Nanobody replacements against a Delphacidae lipid-recognition protein

The target is an MD-2-related lipid-recognition domain-containing protein from Delphacidae.

Target sequence: MNVLQLDSIFKVPVATLFLAALLQLHVTYVNGITNVKSCPKEKTVAEGSVNVSTCEKLPCKLKHGTEVTIEMRFTPEENVTSVSNNIFAYVASIPLPWIGQDGLRVCDKIYNEDGATLANCPLTAGKEYLYKNSFDILRIYPTIPVKVHWALLDQKRKALTCFEMDARITA

Starting nanobody, numbered sequentially: DVQLQESGGGLVQAGGSLRLSCAASGSILSFWTIGWWRQAPGKEREFVARILGGSSIKLADSVKGRFTISIDSAENTLALQMNRLKPEDTAVYYCFAYFGDTYWGQGTQVTVSS

Here is the predicted structure of the unmutated complex.
């Protein structure tokens, strides 16, 4: 298909139909969604609940010298007294803990539904919360493909939310 | 600059209905989260309903079965349909949006008389 054929189509009623179709396609698109997968053997991550900055398309490009933000909305099924990170990078299927992030208590990174007021722990069952975190992509990280595993665990080490996404660390 | 403007508030008798609308500068779908909160006199602002990622809906327990939240794509507005209103629903209703930052409208008064 060449550009000249497209120009001819747009000068007729067909061009009107294309405009209408384009408007309908715009209606279905929303900013801030990263299409991640649920972790194996965990509950399905809610549609639209994960936003990783600059990751409109997978594999996610994690460029050296940049800061990446992660936001997740989640609703605990039970009351929660503490929350910790559980973050791995899989390299050729080998899980490597994300140094400096994995295992940290993150109650101070959990906000109420408004996204502005700190909830901290404890968290109330049935109420929606927003987790916000950021990390730098250090220049010492190797420029390789990884699969990122990111979970929040409660005091019983039960997953509150858990996603996986394909990524590539780049220069 | 994000601007949110509510409309549709007013006085209604218990059992009645109201429909609130919220217009945004720019596309309503540009926000990751958009929804409604309310504040009754002498009380803290409380969550009512939200749409996440353009499709995932959550309602407060106190309004489930009575309120419906939706996006009107043709009008580029967020709507809150409020049915079977009770005096306890009397409040200022705020449009709310989140994408990196939190944005509030000016609020619209809803008063439900017994």
């Amino acid at each position: 298909m060449n550009v000249l054929q497209l120009d001819s189509i747009f000068k007729v009623p067909v061009a009107t139909l294309f405009l209408a179709a384009l408007l309908q396609l715009h209606v279905t698109y929303v900013n801030g969604i990263t299409n991640v997968k649920s972790c194996p053997k965990e509950k399905t991550v809610a549609e639209g609940s994960v936003n990783v900055s600059t990751c409109e398309k997978l594999p996610c490009k994690l460029k050296h010298g940049t800061e990446v933000t992660i936001e997740m909305r989640f609703t605990p099924e039970e009351n929660v007294t503490s929350v910790s990170n559980n973050i791995f990078a899989y390299v050729a299927s080998i899980p490597l803990p994300w140094i400096g992030q994995d295992g940290l208590r993150v109650c101070d990174k959990i906000y109420n539904e408004d996204g502005a007021t700190l909830a901290n722990c404890p968290l109330t069952a049935g109420k929606e919360y927003l987790y916000k975190n950021s990390f730098d992509i250090l220049r010492i990280y190797p420029t390789i493909p990884v699969k990122v595993h990111w979970a929040l665990l409660d005091q019983k080490r039960k997953a509150l939310t858990c996603f996986e996404m394909d990524a590539r660390i780049t220069a | 600059d994000v601007q949110l403007q509510e409309s549709g508030g007013g006085l209604v008798q218990a059992g009645g209905s109201l429909r609130l609308s919220c217009a945004a500068s720019g596309s309503i779908l540009s926000f990751w989260t958009i929804g409604w909160w309310r504040q009754a006199p002498g009380k803290e602002r409380e969550f009512v309903a939200r749409i996440l990622g353009g499709s995932s809906i959550k309602l407060a327990d106190s309004v489930k079965g009575r309120f419906t939240i939706s996006i009107d794509s043709a009008e580029n507005t967020l709507a809150l349909q409020m049915n079977r209103l009770k005096p306890e629903d009397t409040a200022v209703y705020y449009c709310f949006a989140y994408f990196g930052d939190t944005y509030w409208g000016q609020g619209t008064q809803v008063t439900v008389s017994s």

All structures and binding outcomes here are computed predictions, not measurements.

1. Does S30→P/S55→G/F99→Y/T102→M in the binder sacrifice binding strength? Prediction: yes, heavily. Originally, CDR3's F99 rests on target G32 and T102 hydrogen-bonds to the backbone of target D114, while S30 and S55 only graze the surface. The variant has no reliable pose, so no single replacement can be blamed. The starting design remains the current lead.

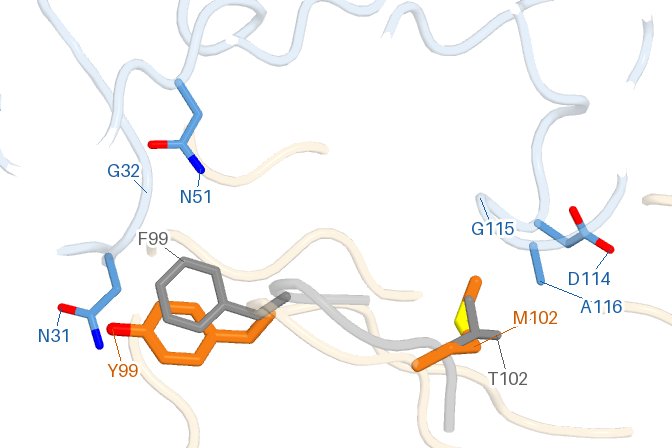
F99→Y/T102→M on the earlier pose near target G32 and D114, with old side chains gray, new ones orange and target residues blue. These views use one predicted model apiece and draw its polar contacts as dashes; some don't hold up in repeat predictions, and the text doesn't count them.

2. Suppose the binder takes W32→V/T33→L/I34→V/L52→Y. Would that upgrade binding? Prediction: no, it is a large downgrade. CDR1's W32 covers a broad target patch including S49–N51, E71–R73 and L130, and hydrogen-bonds to the target's G48 backbone. Binder T33 and L52 both meet target R73. No dependable pose survives. Valine plausibly cannot fill the ring's place, though the other replacements may contribute.

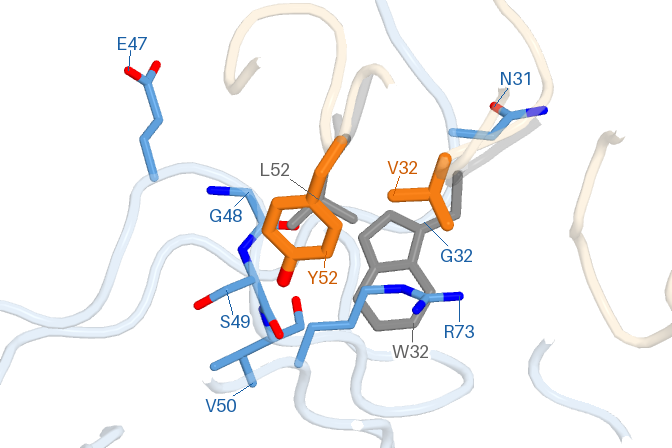
W32→V/L52→Y on the earlier pose near target G48, S49, V50 and R73.

3. How does G53→I/F99→N/G100→R/T102→S change binding? Prediction: it leaves binding about as is. Binder I53 settles against target V30 and R100 hydrogen-bonds to target T69, while S102, still bearing a hydroxyl, keeps the bond to target D114. However, binder L52 loses target G48 and Y98 loses target K132. Gains and losses may cancel, and the current lead stays.

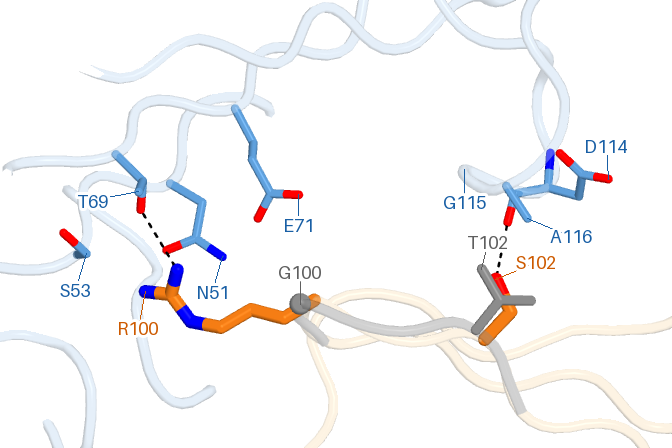
T102→S/G100→R near target T69, E71 and D114.

4. Does Y98→R sacrifice binding strength? Prediction: yes, severely. In CDR3, Y98 hydrogen-bonds to target E71 and lies against target G115, L130 and K132. Arginine could in principle pair with E71, but no credible pose emerges. The site probably needs the flat ring and its hydroxyl.

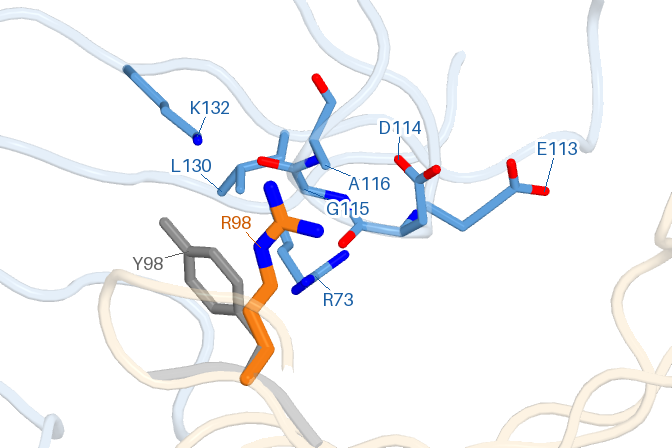
Y98→R on the earlier pose near target G115, L130 and K132.

5. Would swapping in L29→T/G53→N/S55→K/G100→R upgrade binding? Prediction: yes, an upgrade. In CDR2, N53 presses on target I33 and G48 where glycine made only glancing contact, and K55 turns a faint touch on target E47 into a salt bridge. Binder T29 and R100 merely brush the target. The CDR2 contacts may explain the gain, but neither is isolated. All four replacements enter the current lead.

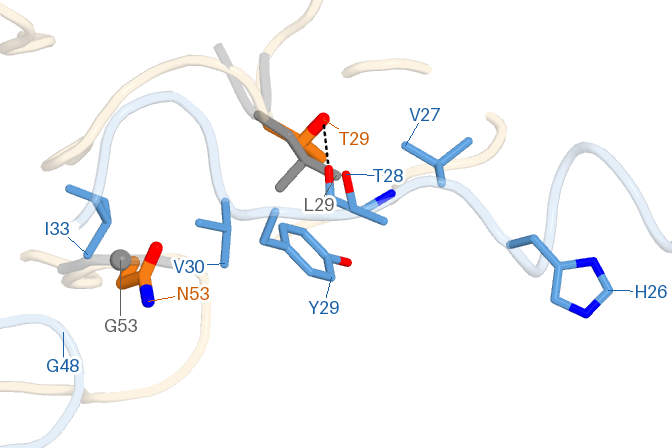
L29→T/G53→N near target V30, I33 and G48.

6. How does F96→K affect binding? Prediction: it erodes binding sharply. CDR3's F96 only skims target E113, whereas lysine hydrogen-bonds to the backbones of target E113 and D114. Elsewhere, binder T33 loses its hydrogen bond to target R73 and F99 leaves target N31. The contacts hardly explain so large a fall, though partly burying a charge may be costly.

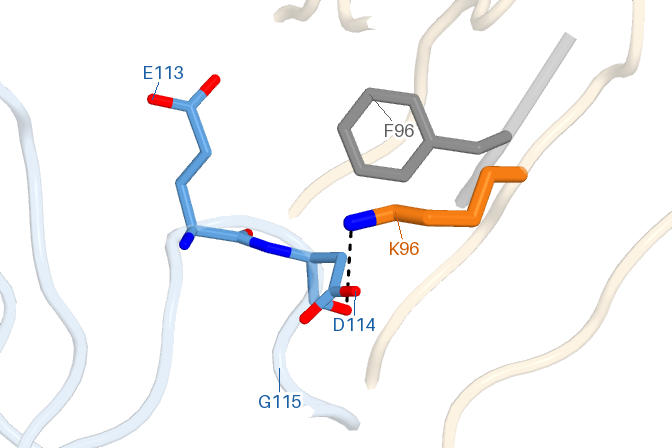
F96→K near target E113, D114 and G115.

7. Is binding strength sacrificed by Y98→N? Prediction: yes, a great deal. Asparagine can form hydrogen bonds, but it is probably too short to reach target E71 while covering G115 and L130 as the binder's tyrosine does. The variant finds no trustworthy pose.

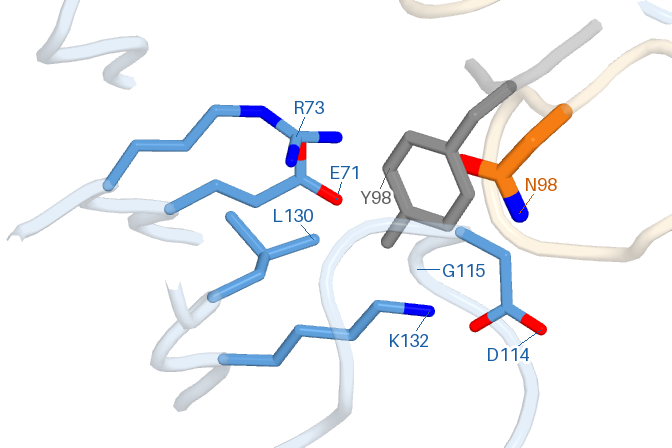
Y98→N near target E71, G115 and L130.

8. Suppose someone swaps in T29→L/N53→S/K55→S/F99→R. Is that an upgrade for binding? Prediction: no, a downgrade. Binder L29 and S53 gain hydrogen bonds to target N31 and G48, respectively. But position 53 releases target I33, position 55 loses target E47, and position 99 leaves target N31 and G32. Together, these losses seem to outweigh the new bonds.

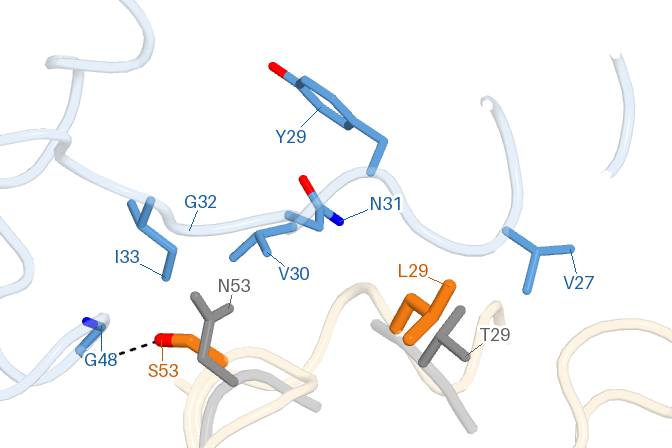
N53→S/T29→L near target N31, I33 and G48.

9. What does Y98→A do to binding? Prediction: it erodes binding greatly. Alanine removes both the ring that covers target L130 and the hydroxyl available to target E71, and the pose becomes uncertain. With arginine and asparagine faring similarly, this binder position appears to need tyrosine's shape and chemistry.

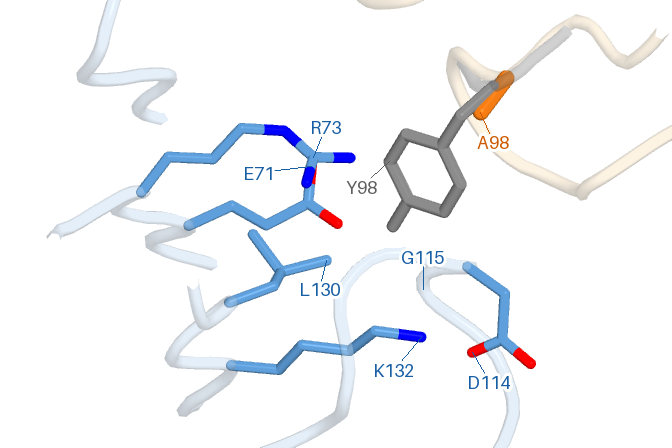
Y98→A on the earlier pose near target E71, G115 and L130.

10. Does F96→L sacrifice binding strength? Prediction: no, strength improves. Leucine nestles against target D114, where phenylalanine only grazed neighboring E113. Binder T102 also gains contact with target A116, and T33 with target R73. A compact, uncharged side chain seems to fit here better than a ring or a lysine. L96 joins the current lead.

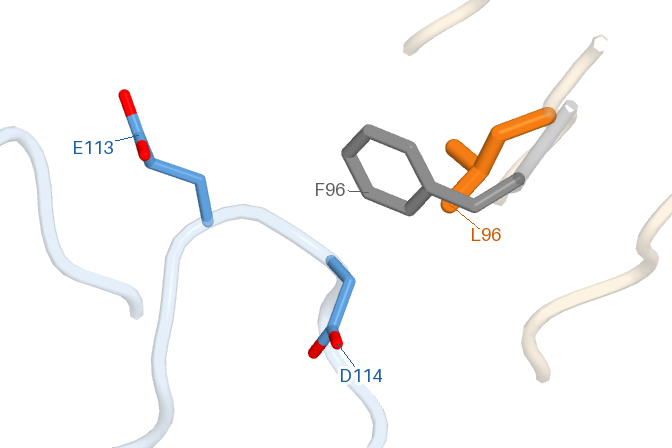
F96→L near target E113 and D114.

11. Would T33→Y be an upgrade for binding? Prediction: yes. In CDR1, threonine touches and hydrogen-bonds to target R73. Tyrosine gives up that bond but still lies against R73, and reaches target E113 to pack and hydrogen-bond there. Binder K58 also gains a salt bridge to target E128. Spanning two target residues probably helps, and Y33 enters the current lead.

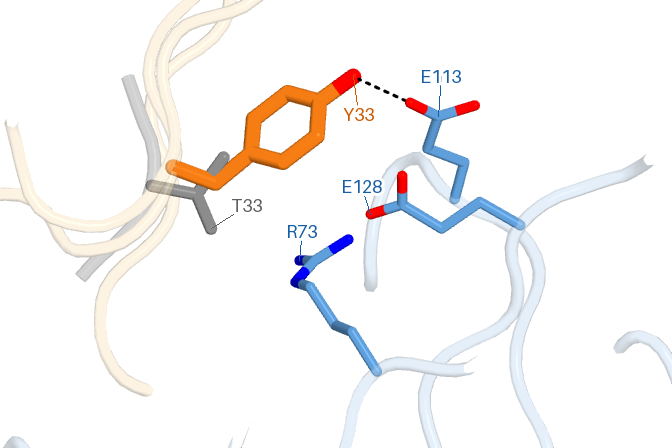
T33→Y near target R73, E113 and E128.

12. How does K55→Y change binding? Prediction: it leaves binding essentially as is. The binder trades a salt bridge with target E47 for ring contact with the same residue, suggesting that the charge pair is dispensable. The current lead keeps K55.

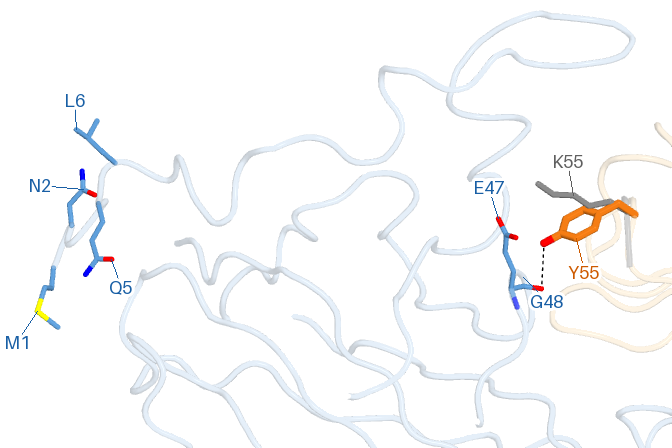
K55→Y near target E47 and G48.

13. Does S30→F cost binding strength? Prediction: no, strength is roughly preserved. CDR1's serine has no stable contact, while phenylalanine leans on target Y29, and binder F99 gains target N31. These additions bring no clear benefit, perhaps because they are peripheral. S30 stays.

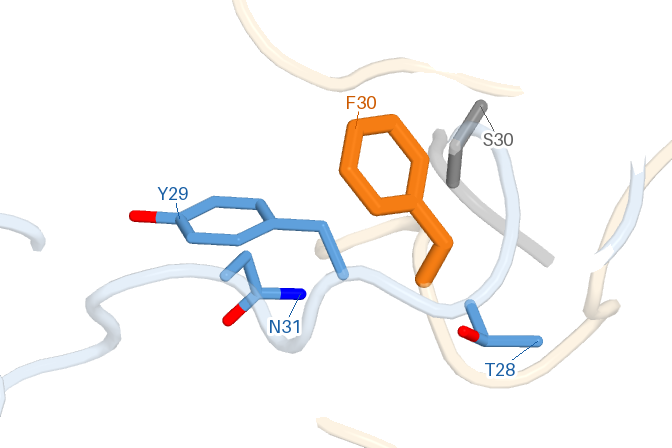
S30→F near target T28, Y29 and N31.

14. Suppose K58→D is swapped in. Would binding get an upgrade? Prediction: no, a steep downgrade. CDR2's K58 forms salt bridges with both target E113 and E128. Aspartate holds neither, and its negative charge is probably repelled. Binder Y33 also loses target R73, and binder R50 ends up close to that like-charged residue.

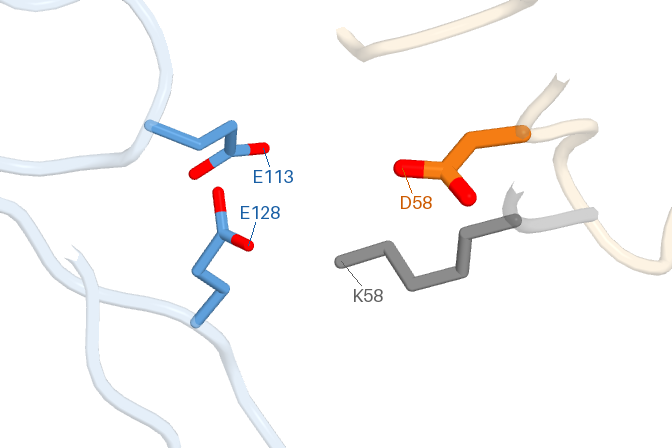
K58→D near target E113 and E128.

15. How does T29→L/Y33→I/N53→I/F99→N alter binding? Prediction: it erodes binding substantially. Binder I33 retains target R73 but loses Y33's hold on target E113, and I53 has only faint contacts where asparagine sat against target I33 and G48. The pose moves, and binder K58 loses its bridge to target E128. A weaker grip on the two glutamates is a plausible cause, though no replacement is isolated.

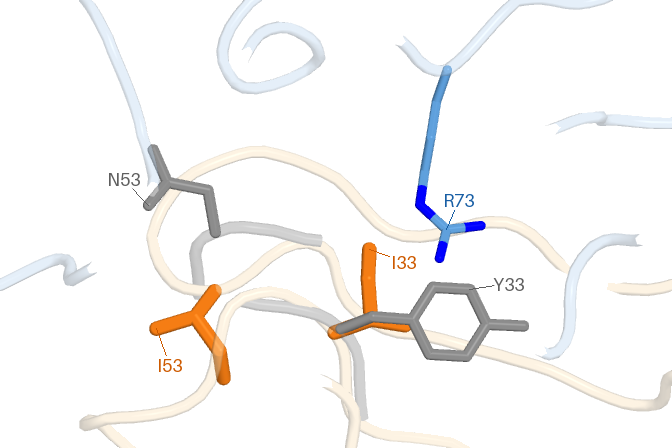
Y33→I/N53→I near target R73, with the old binder laid onto the new pose.

16. Does K55→L sacrifice binding strength? Prediction: no, strength is about preserved. The binder shifts, and leucine rests against target E47 in place of the salt bridge. As with tyrosine, simple contact seems to be enough. The current lead is unchanged.

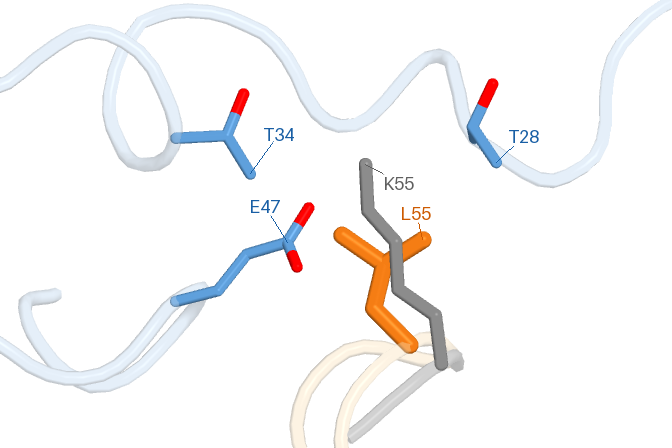
K55→L near target T34 and E47, with the old binder laid onto the new pose.

17. Would W32→F upgrade binding? Prediction: no, it is more of a wash. The smaller ring keeps target S49–N51, E71 and R73, but loses I33, M72, L130 and the bond to G48's backbone. Binder N53 gains hydrogen bonds to target G48 and N51, which may compensate. W32 stays.

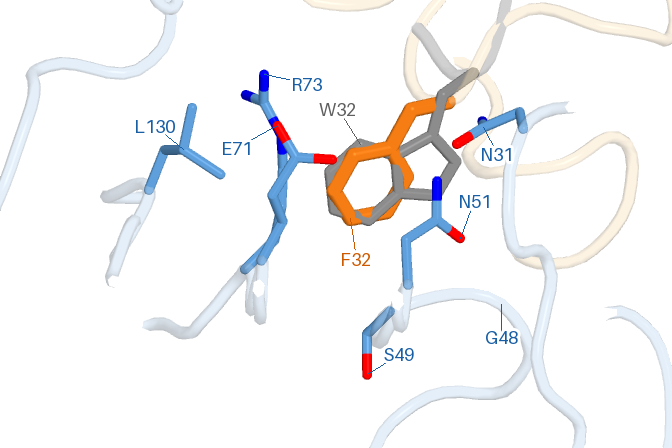
W32→F near target G48, N51, E71, R73 and L130.

The best design is the current lead from step 11, carrying L29→T/T33→Y/G53→N/S55→K/F96→L/G100→R. It is predicted to bind far better than the start, with a confidently modelled interface.

Final sequence: DVQLQESGGGLVQAGGSLRLSCAASGSITSFWYIGWWRQAPGKEREFVARILNGKSIKLADSVKGRFTISIDSAENTLALQMNRLKPEDTAVYYCLAYFRDTYWGQGTQVTVSS

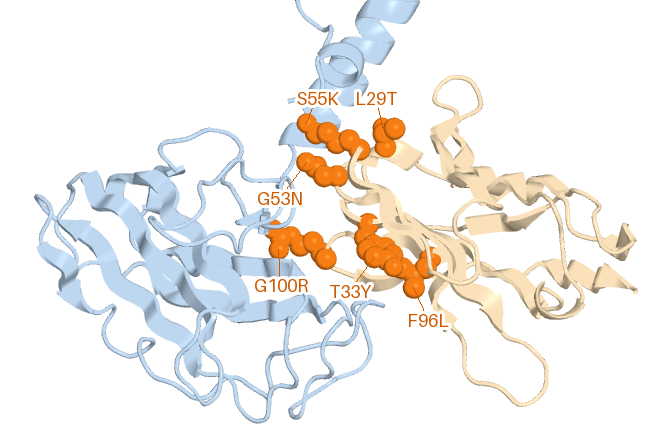
The final complex, with the target pale blue, the binder pale orange and side chains that differ from the start as orange spheres.

The predictions favor three aromatic anchors on the binder: tryptophan or phenylalanine at 32 over target S49–N51 and E71–R73, tyrosine at 33 spanning target R73 and E113, and tyrosine at 98 against target E71 and L130. They also favor a positive charge at 58, between target E113 and E128, and a compact leucine at 96 beside target D114. Binder R50, N53, R100 and T102 add modelled contacts with target E128, G48, E71 and D114, respectively, though none is tested alone. Position 55 accepts lysine, tyrosine or leucine, and a ring at 30 adds little.

The predictions disfavor arginine, asparagine or alanine at binder position 98, lysine at 96 and aspartate at 58. Small aliphatic residues at 32 or 33 also look risky, although they appear only alongside other replacements.